# Fitting a minibinder to HmoA

The binding site on HmoA, a heme-degrading monooxygenase from Pseudomonadota, mixes aromatic rings and methionines with charged side chains and the backbone of a β-strand. A binder has to cover the greasy parts while compensating any polar group that it takes away from water. Here a 91-residue minibinder was mutated one position at a time, and each mutant was compared with the working design, the best one up to that point. All structures and effects on binding are a prediction model's presumably sensible estimates, and none was measured.

Target sequence: MYAVIFRAEIAQLDDEYNQMAARMRDLALQEYGCLEFTAVTEGNHEIAISYWRSKEQIRAWKENAGHRLAQQKGRARWYTSYRVQVVEVVREYSA

Starting binder: SPPKTYTQTLKEDGTQTLSQSDGGPIDLKEAIKALKQGMAGQMLPALDMLDDEEDDDDEDDEEFREMLRQMAAMLNRMYDFLERLEAEVNQ

Here is the predicted structure of the unmutated complex.
Amino acid sequence: MYAVIFRAEIAQLDDEYNQMAARMRDLALQEYGCLEFTAVTEGNHEIAISYWRSKEQIRAWKENAGHRLAQQKGRARWYTSYRVQVVEVVREYSA
Amino acid sequence: SPPKTYTQTLKEDGTQTLSQSDGGPIDLKEAIKALKQGMAGQMLPALDMLDDEEDDDDEDDEEFREMLRQMAAMLNRMYDFLERLEAEVNQ
Repeated sequence: MYAVIFRAEIAQLDDEYNQMAARMRDLALQEYGCLEFTAVTEGNHEIAISYWRSKEQIRAWKENAGHRLAQQKGRARWYTSYRVQVVEVVREYSA
Repeated sequence: SPPKTYTQTLKEDGTQTLSQSDGGPIDLKEAIKALKQGMAGQMLPALDMLDDEEDDDDEDDEEFREMLRQMAAMLNRMYDFLERLEAEVNQ
């Protein structure tokens, strides 16, 4: 099982930000690879964790995410900082 | 006093849960407001990558774009859930 962890601090929200949210409706389609999605918010700090079964999807993420995020550097006005990690879940415990 | 932490989870079976860090009764209006703001922030990196003009590389790139579409779909379902809950609270 694999996870993608996004962490960010929001700097500023504007009308372009809201227009992007509206575009999500037009793109919403298939949802069969993601096992679970958790969003955590405290003030301007955000964490999102998605869980995936497919090793192929995570491999593609690892190879593409760093390059794509560097190319999208112009979006810094909405985030003070952000960080993306792709991890393999080696062991899980629960109570 | 420190700001509260709000958590929303969407599971594969469509179940959604909502919680507040202090374990008390959830302040739904504040939780919805905070999560909607955070949800939009989590969508932006995915949307940027889908709009990227870097095209047609290989099969791994298309899998990556499909993952982004699936993440966007899940975030949209979580957002719609919050909007429906907000409508119930504001009657």

1. L44V, in the binder's first helix, was computed to be unfavorable. Leucine had rested against target Y17, M20 and W78, and the mutant could not be placed reliably. Valine is shorter and less suited to a helix, so it may have both fallen short of this hydrophobic patch and strained the backbone.

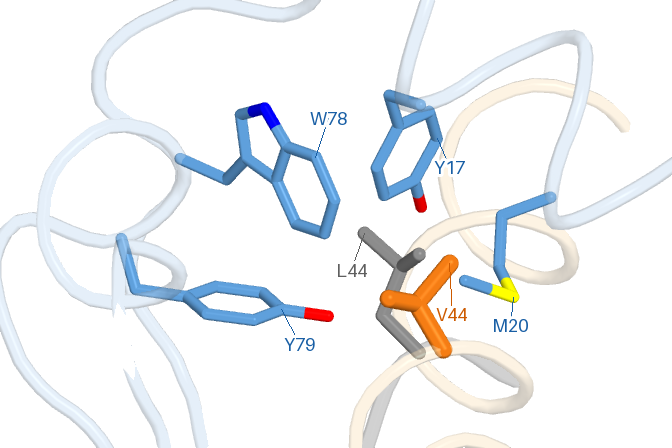
L44V beside target Y17, M20, W78 and Y79, with the old side chain in gray, the new one in orange and target residues in blue. Only one of the repeated predictions is pictured each time, with dashes for its possible hydrogen bonds; a bond that most other predictions lack is treated as absent in the text.

2. M67K, in the second helix, was far inferior by the score. Methionine had nestled against target W52, Q57 and W61, while the lysine version gave no trustworthy binding geometry. The two side chains have similar reach, which points to the cost of burying a charge beside the tryptophans.

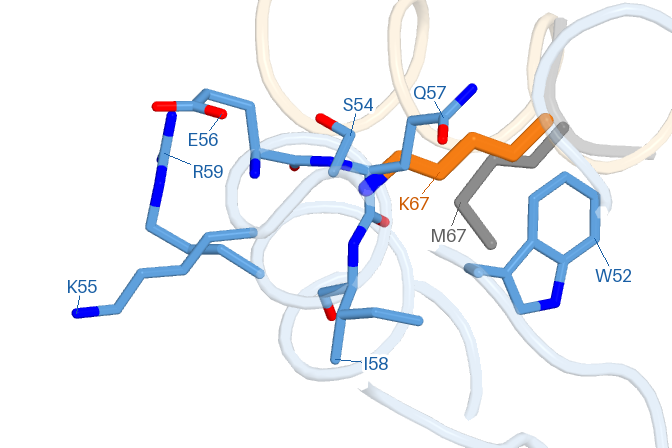
M67K laid onto the earlier design's pose, near target W52, E56 and Q57.

3. L47E was computed to be strongly unfavorable. This first-helix leucine had covered target M20, M24 and L27, and the mutant's placement was uncertain. Those nonpolar side chains offer a carboxylate little in exchange for its water, a likely reason for the drop.

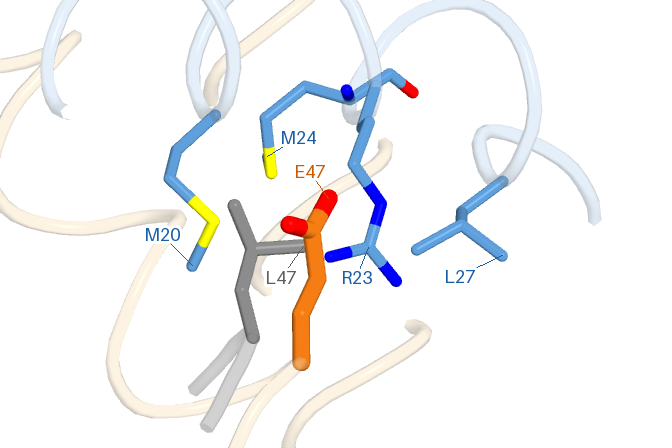
L47E superimposed on the earlier design's pose, with target M20, R23, M24 and L27.

4. G38Y, also in the first helix, came out far inferior by the score. Glycine had only grazed target T41 and E46, and no dependable complex emerged with tyrosine. Glycine can mark a spot where there is little room for a side chain, so the ring may simply not have fit.

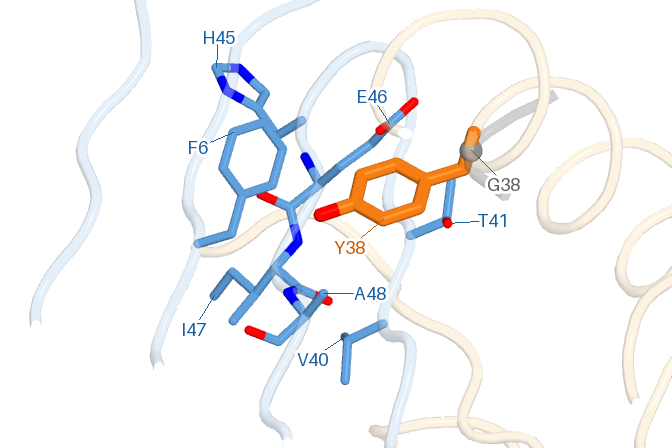
G38Y overlaid on the earlier design's pose, among target F6, T41, E46 and A48.

5. D60G left the score about level, and the starting sequence remained the working design. This second-helix aspartate had formed a salt bridge with target R59 and touched A60, but it also lay near the target's negative E63. Glycine merely brushed target N64, and binder Q37 lost a backbone hydrogen bond to target Y17. Lost attraction and relieved repulsion may have roughly canceled.

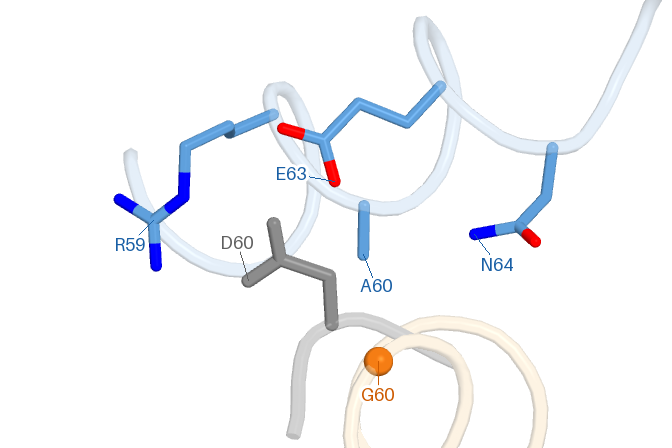
D60G with target R59, A60, E63 and N64.

6. P45F was computed to be favorable and entered the working design. From the first helix, proline had reached only target Y79, whereas phenylalanine met F6, L69, Y79 and Y82. The large ring probably filled an aromatic pocket that had been mostly vacant. Elsewhere, binder M49 and E63 gained hydrogen bonds to the target and binder G41 lost one.

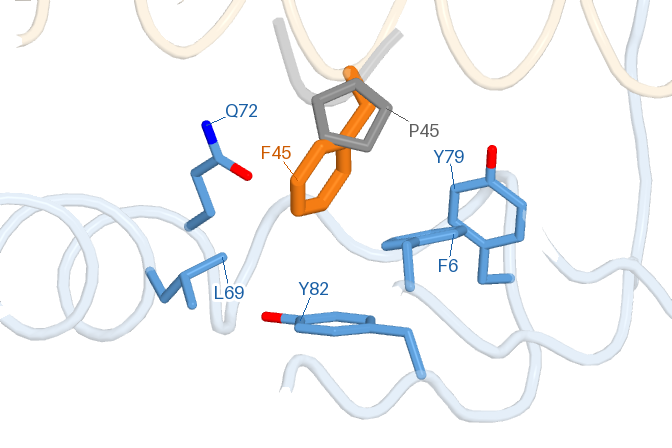
P45F among target F6, L69, Q72, Y79 and Y82.

7. E53D was computed to be about neutral and was not kept. Neither acid held a lasting contact with the target from this loop, although neighboring binder D52 came to lean on target R68. Shortening an unengaged side chain while keeping its charge would be expected to matter little.

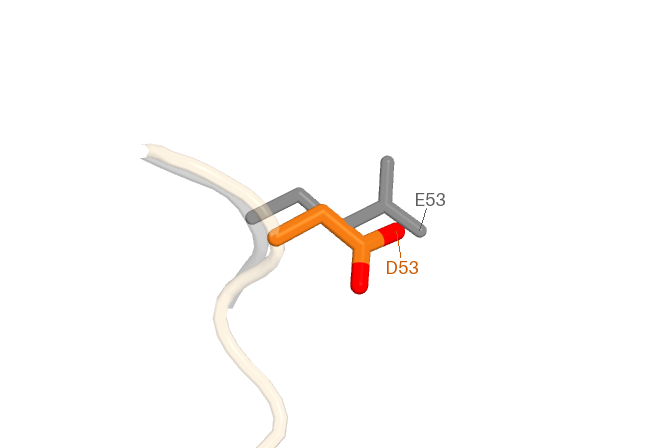
E53D, with no target residue near enough to draw.

8. A46L was superior by the score and was carried forward. Neither alanine nor leucine made steady contact with the target, so the contacts do not explain the gain. Leucine might have improved packing around the first helix within the binder, but that is conjecture.

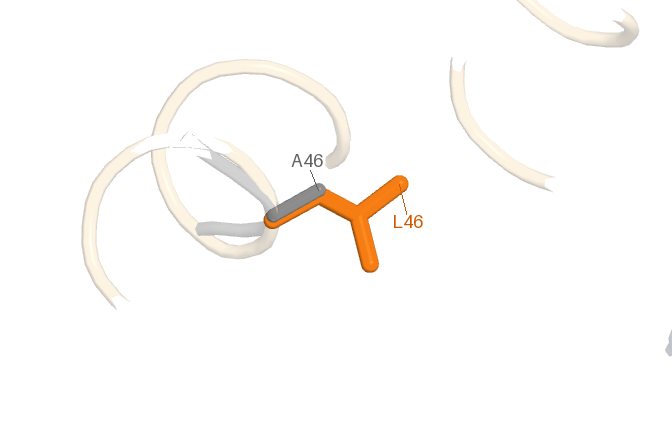
A46L, with no target residue within drawing range.

9. E12W, in the loop after the binder's first strand, was computed to be unfavorable. Both residues lay against target L35 and shared a main-chain hydrogen bond with it, but only glutamate could form the salt bridge to target R53. Losing that charge pair apparently outweighed some new packing elsewhere.

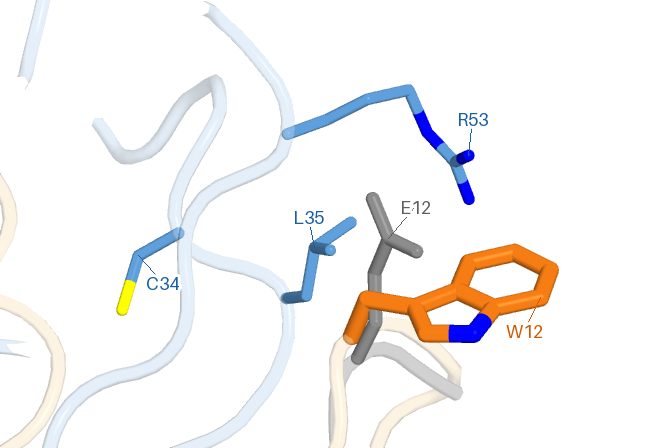
E12W next to target C34, L35 and R53.

10. By the score, F45V was far inferior. In the working design, phenylalanine touched target F6, L69, Q72, Y79 and Y82 and made a backbone hydrogen bond to Q72. Valine retained only target Y79, just as proline had. This suggests that the earlier gain came from filling the pocket more than from removing a proline from a helix.

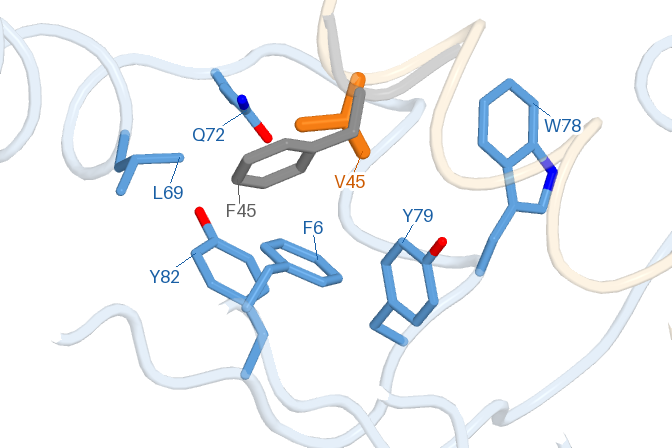
F45V with target F6, L69, Q72, W78, Y79 and Y82.

11. A40L, in the first helix, was computed to be unfavorable. Leucine met target Y17, as alanine had, and found no further partner. Binder D51 gained a salt bridge to target R23, but binder L35 left target A39 and binder F45 lost its backbone hydrogen bond to target Q72. The extra bulk may have nudged the helix out of position.

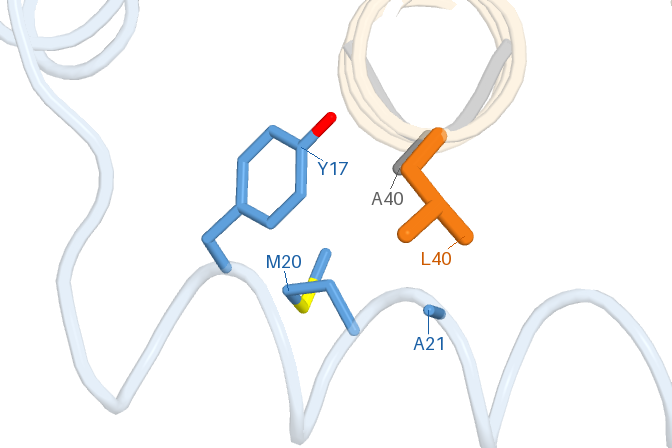
A40L beside target Y17, M20 and A21.

12. Q8L made little difference to the score and was not adopted. This strand residue paired with target A39 through a backbone-to-backbone hydrogen bond, which leucine preserved. A contact made by the main chain plausibly depends little on the side chain.

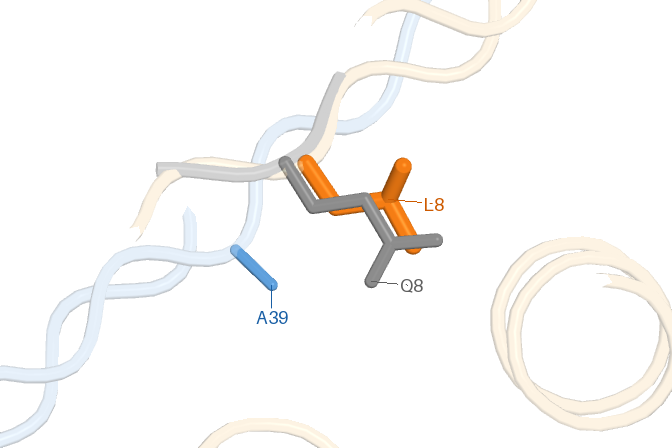
Q8L alongside target A39.

13. D48Q was computed to be strongly favorable and joined the working design. The first-helix aspartate had a salt bridge to target R75, a hydrogen bond to Q72 and packing against Q72 and W78. Glutamine gave up the salt bridge but hydrogen-bonded to both target E16 and Q72, lay against R75 and W78, and made a backbone hydrogen bond with R75. A longer, neutral amide can donate as well as accept hydrogen bonds, which probably suited a spot flanked by an acid and a base.

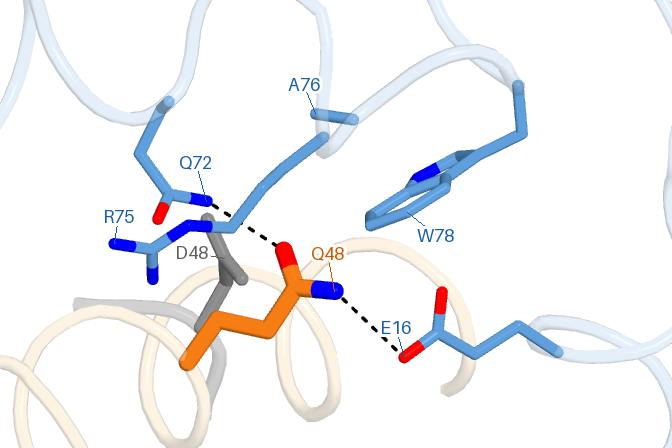
D48Q among target E16, Q72, R75, A76 and W78.

14. L35P proved far inferior by the score. Leucine had spanned target A39 and T41, while proline touched only T41, and binder M43 lost contact with target L27 and L29. Proline lacks the backbone NH used in helical hydrogen bonds, so it may have distorted the first helix as well as shrinking the contact.

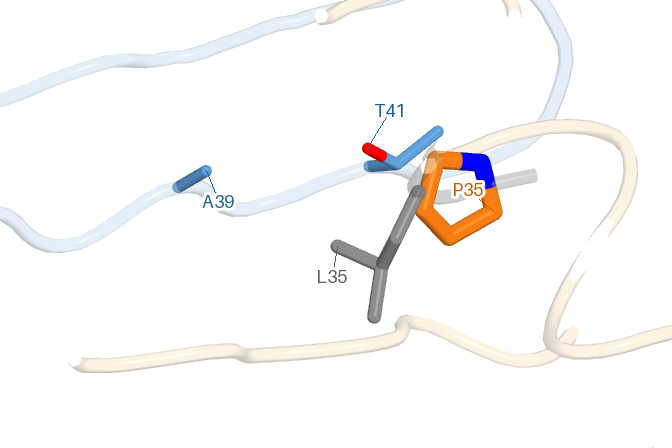
L35P near target A39 and T41.

15. Q48F was computed to be strongly unfavorable. The ring still lay against target R75 and W78 and touched E16, but the hydrogen bonds to target E16, Q72 and R75 were gone. Taken with the aspartate result, this suggests that the position rewarded neutral hydrogen bonding over either negative charge or hydrophobic bulk.

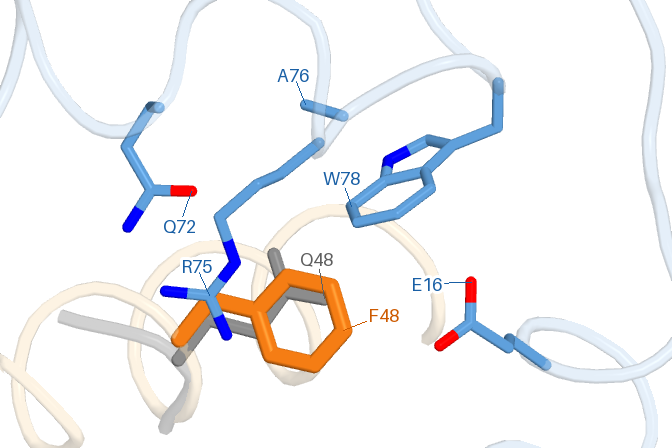
Q48F with target E16, Q72, R75, A76 and W78.

16. The score placed Q37I, in the first helix, far below the working design. Isoleucine kept the contact with target L13 and the backbone hydrogen bond to Y17, but no longer reached target I10. Binder Q42 and M43 also lost contacts, though others appeared. Branching close to the backbone may have fit worse than glutamine's long, flexible chain, despite the hydrophobic neighbors.

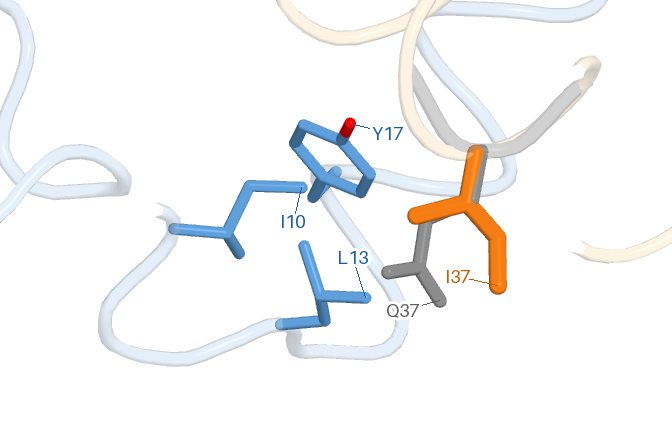
Q37I beside target I10, L13 and Y17.

17. A72Q, in the second helix, was computed to be strongly unfavorable. Alanine had made glancing contact with target L29, and glutamine found no steady partner. Among other shifts, binder M43 left target L29 and binder Q42 lost its hydrogen bond to target E46. The local contacts explain little, though a larger residue might have disturbed the packing of the helices.

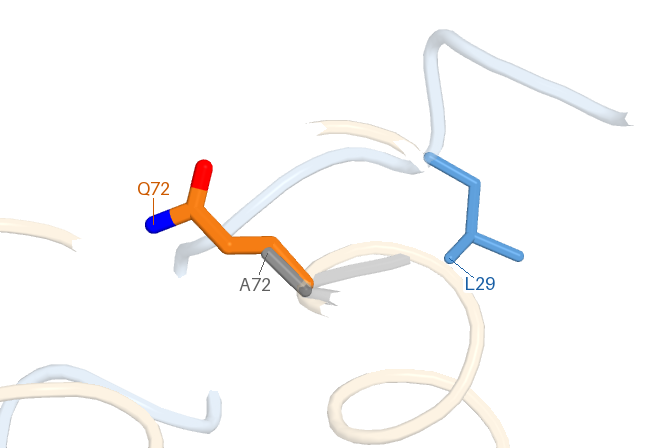
A72Q next to target L29.

The best design overall was mutant 13, which carried P45F, A46L and D48Q. It was far superior to the start by the score, and its interface was predicted with confidence.

Final binder: SPPKTYTQTLKEDGTQTLSQSDGGPIDLKEAIKALKQGMAGQMLFLLQMLDDEEDDDDEDDEEFREMLRQMAAMLNRMYDFLERLEAEVNQ

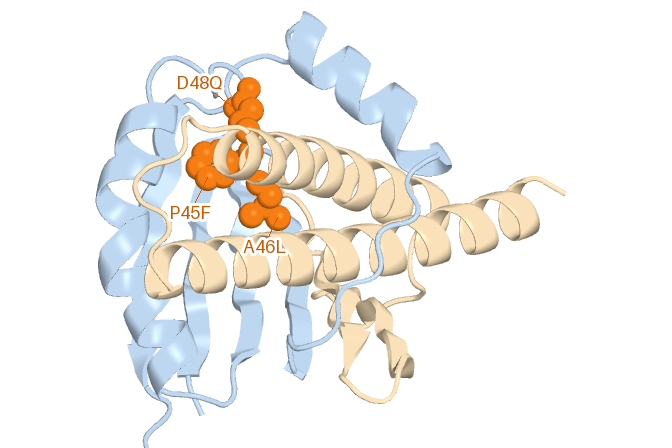
The final complex, with the target in pale blue, the binder in pale orange and the side chains changed by P45F, A46L and D48Q as orange spheres.

The predictions favored a first helix with a large aromatic residue at binder position 45, facing target F6, L69, Y79 and Y82, and a neutral amide at 48, linking target E16 and Q72. Around these, they preferred leucine at binder positions 35, 44 and 47, glutamine at 37 and, for unclear reasons, leucine at 46. In the second helix, binder F64, M67 and M71 formed a nonpolar face against the target's W52 and W61 region, although only M67 was tested. The binder's strand paired with the target backbone through positions 6, 8 and 10, followed by a glutamate at 12 that met target R53.

The predictions disfavored charge at binder positions 47 and 67, valine at 44 and 45, isoleucine at 37, proline at 35, and aromatic rings in place of the polar groups at 12 and 48. They also favored leaving binder G38, A40 and A72 small, since the larger residue tried at each was inferior.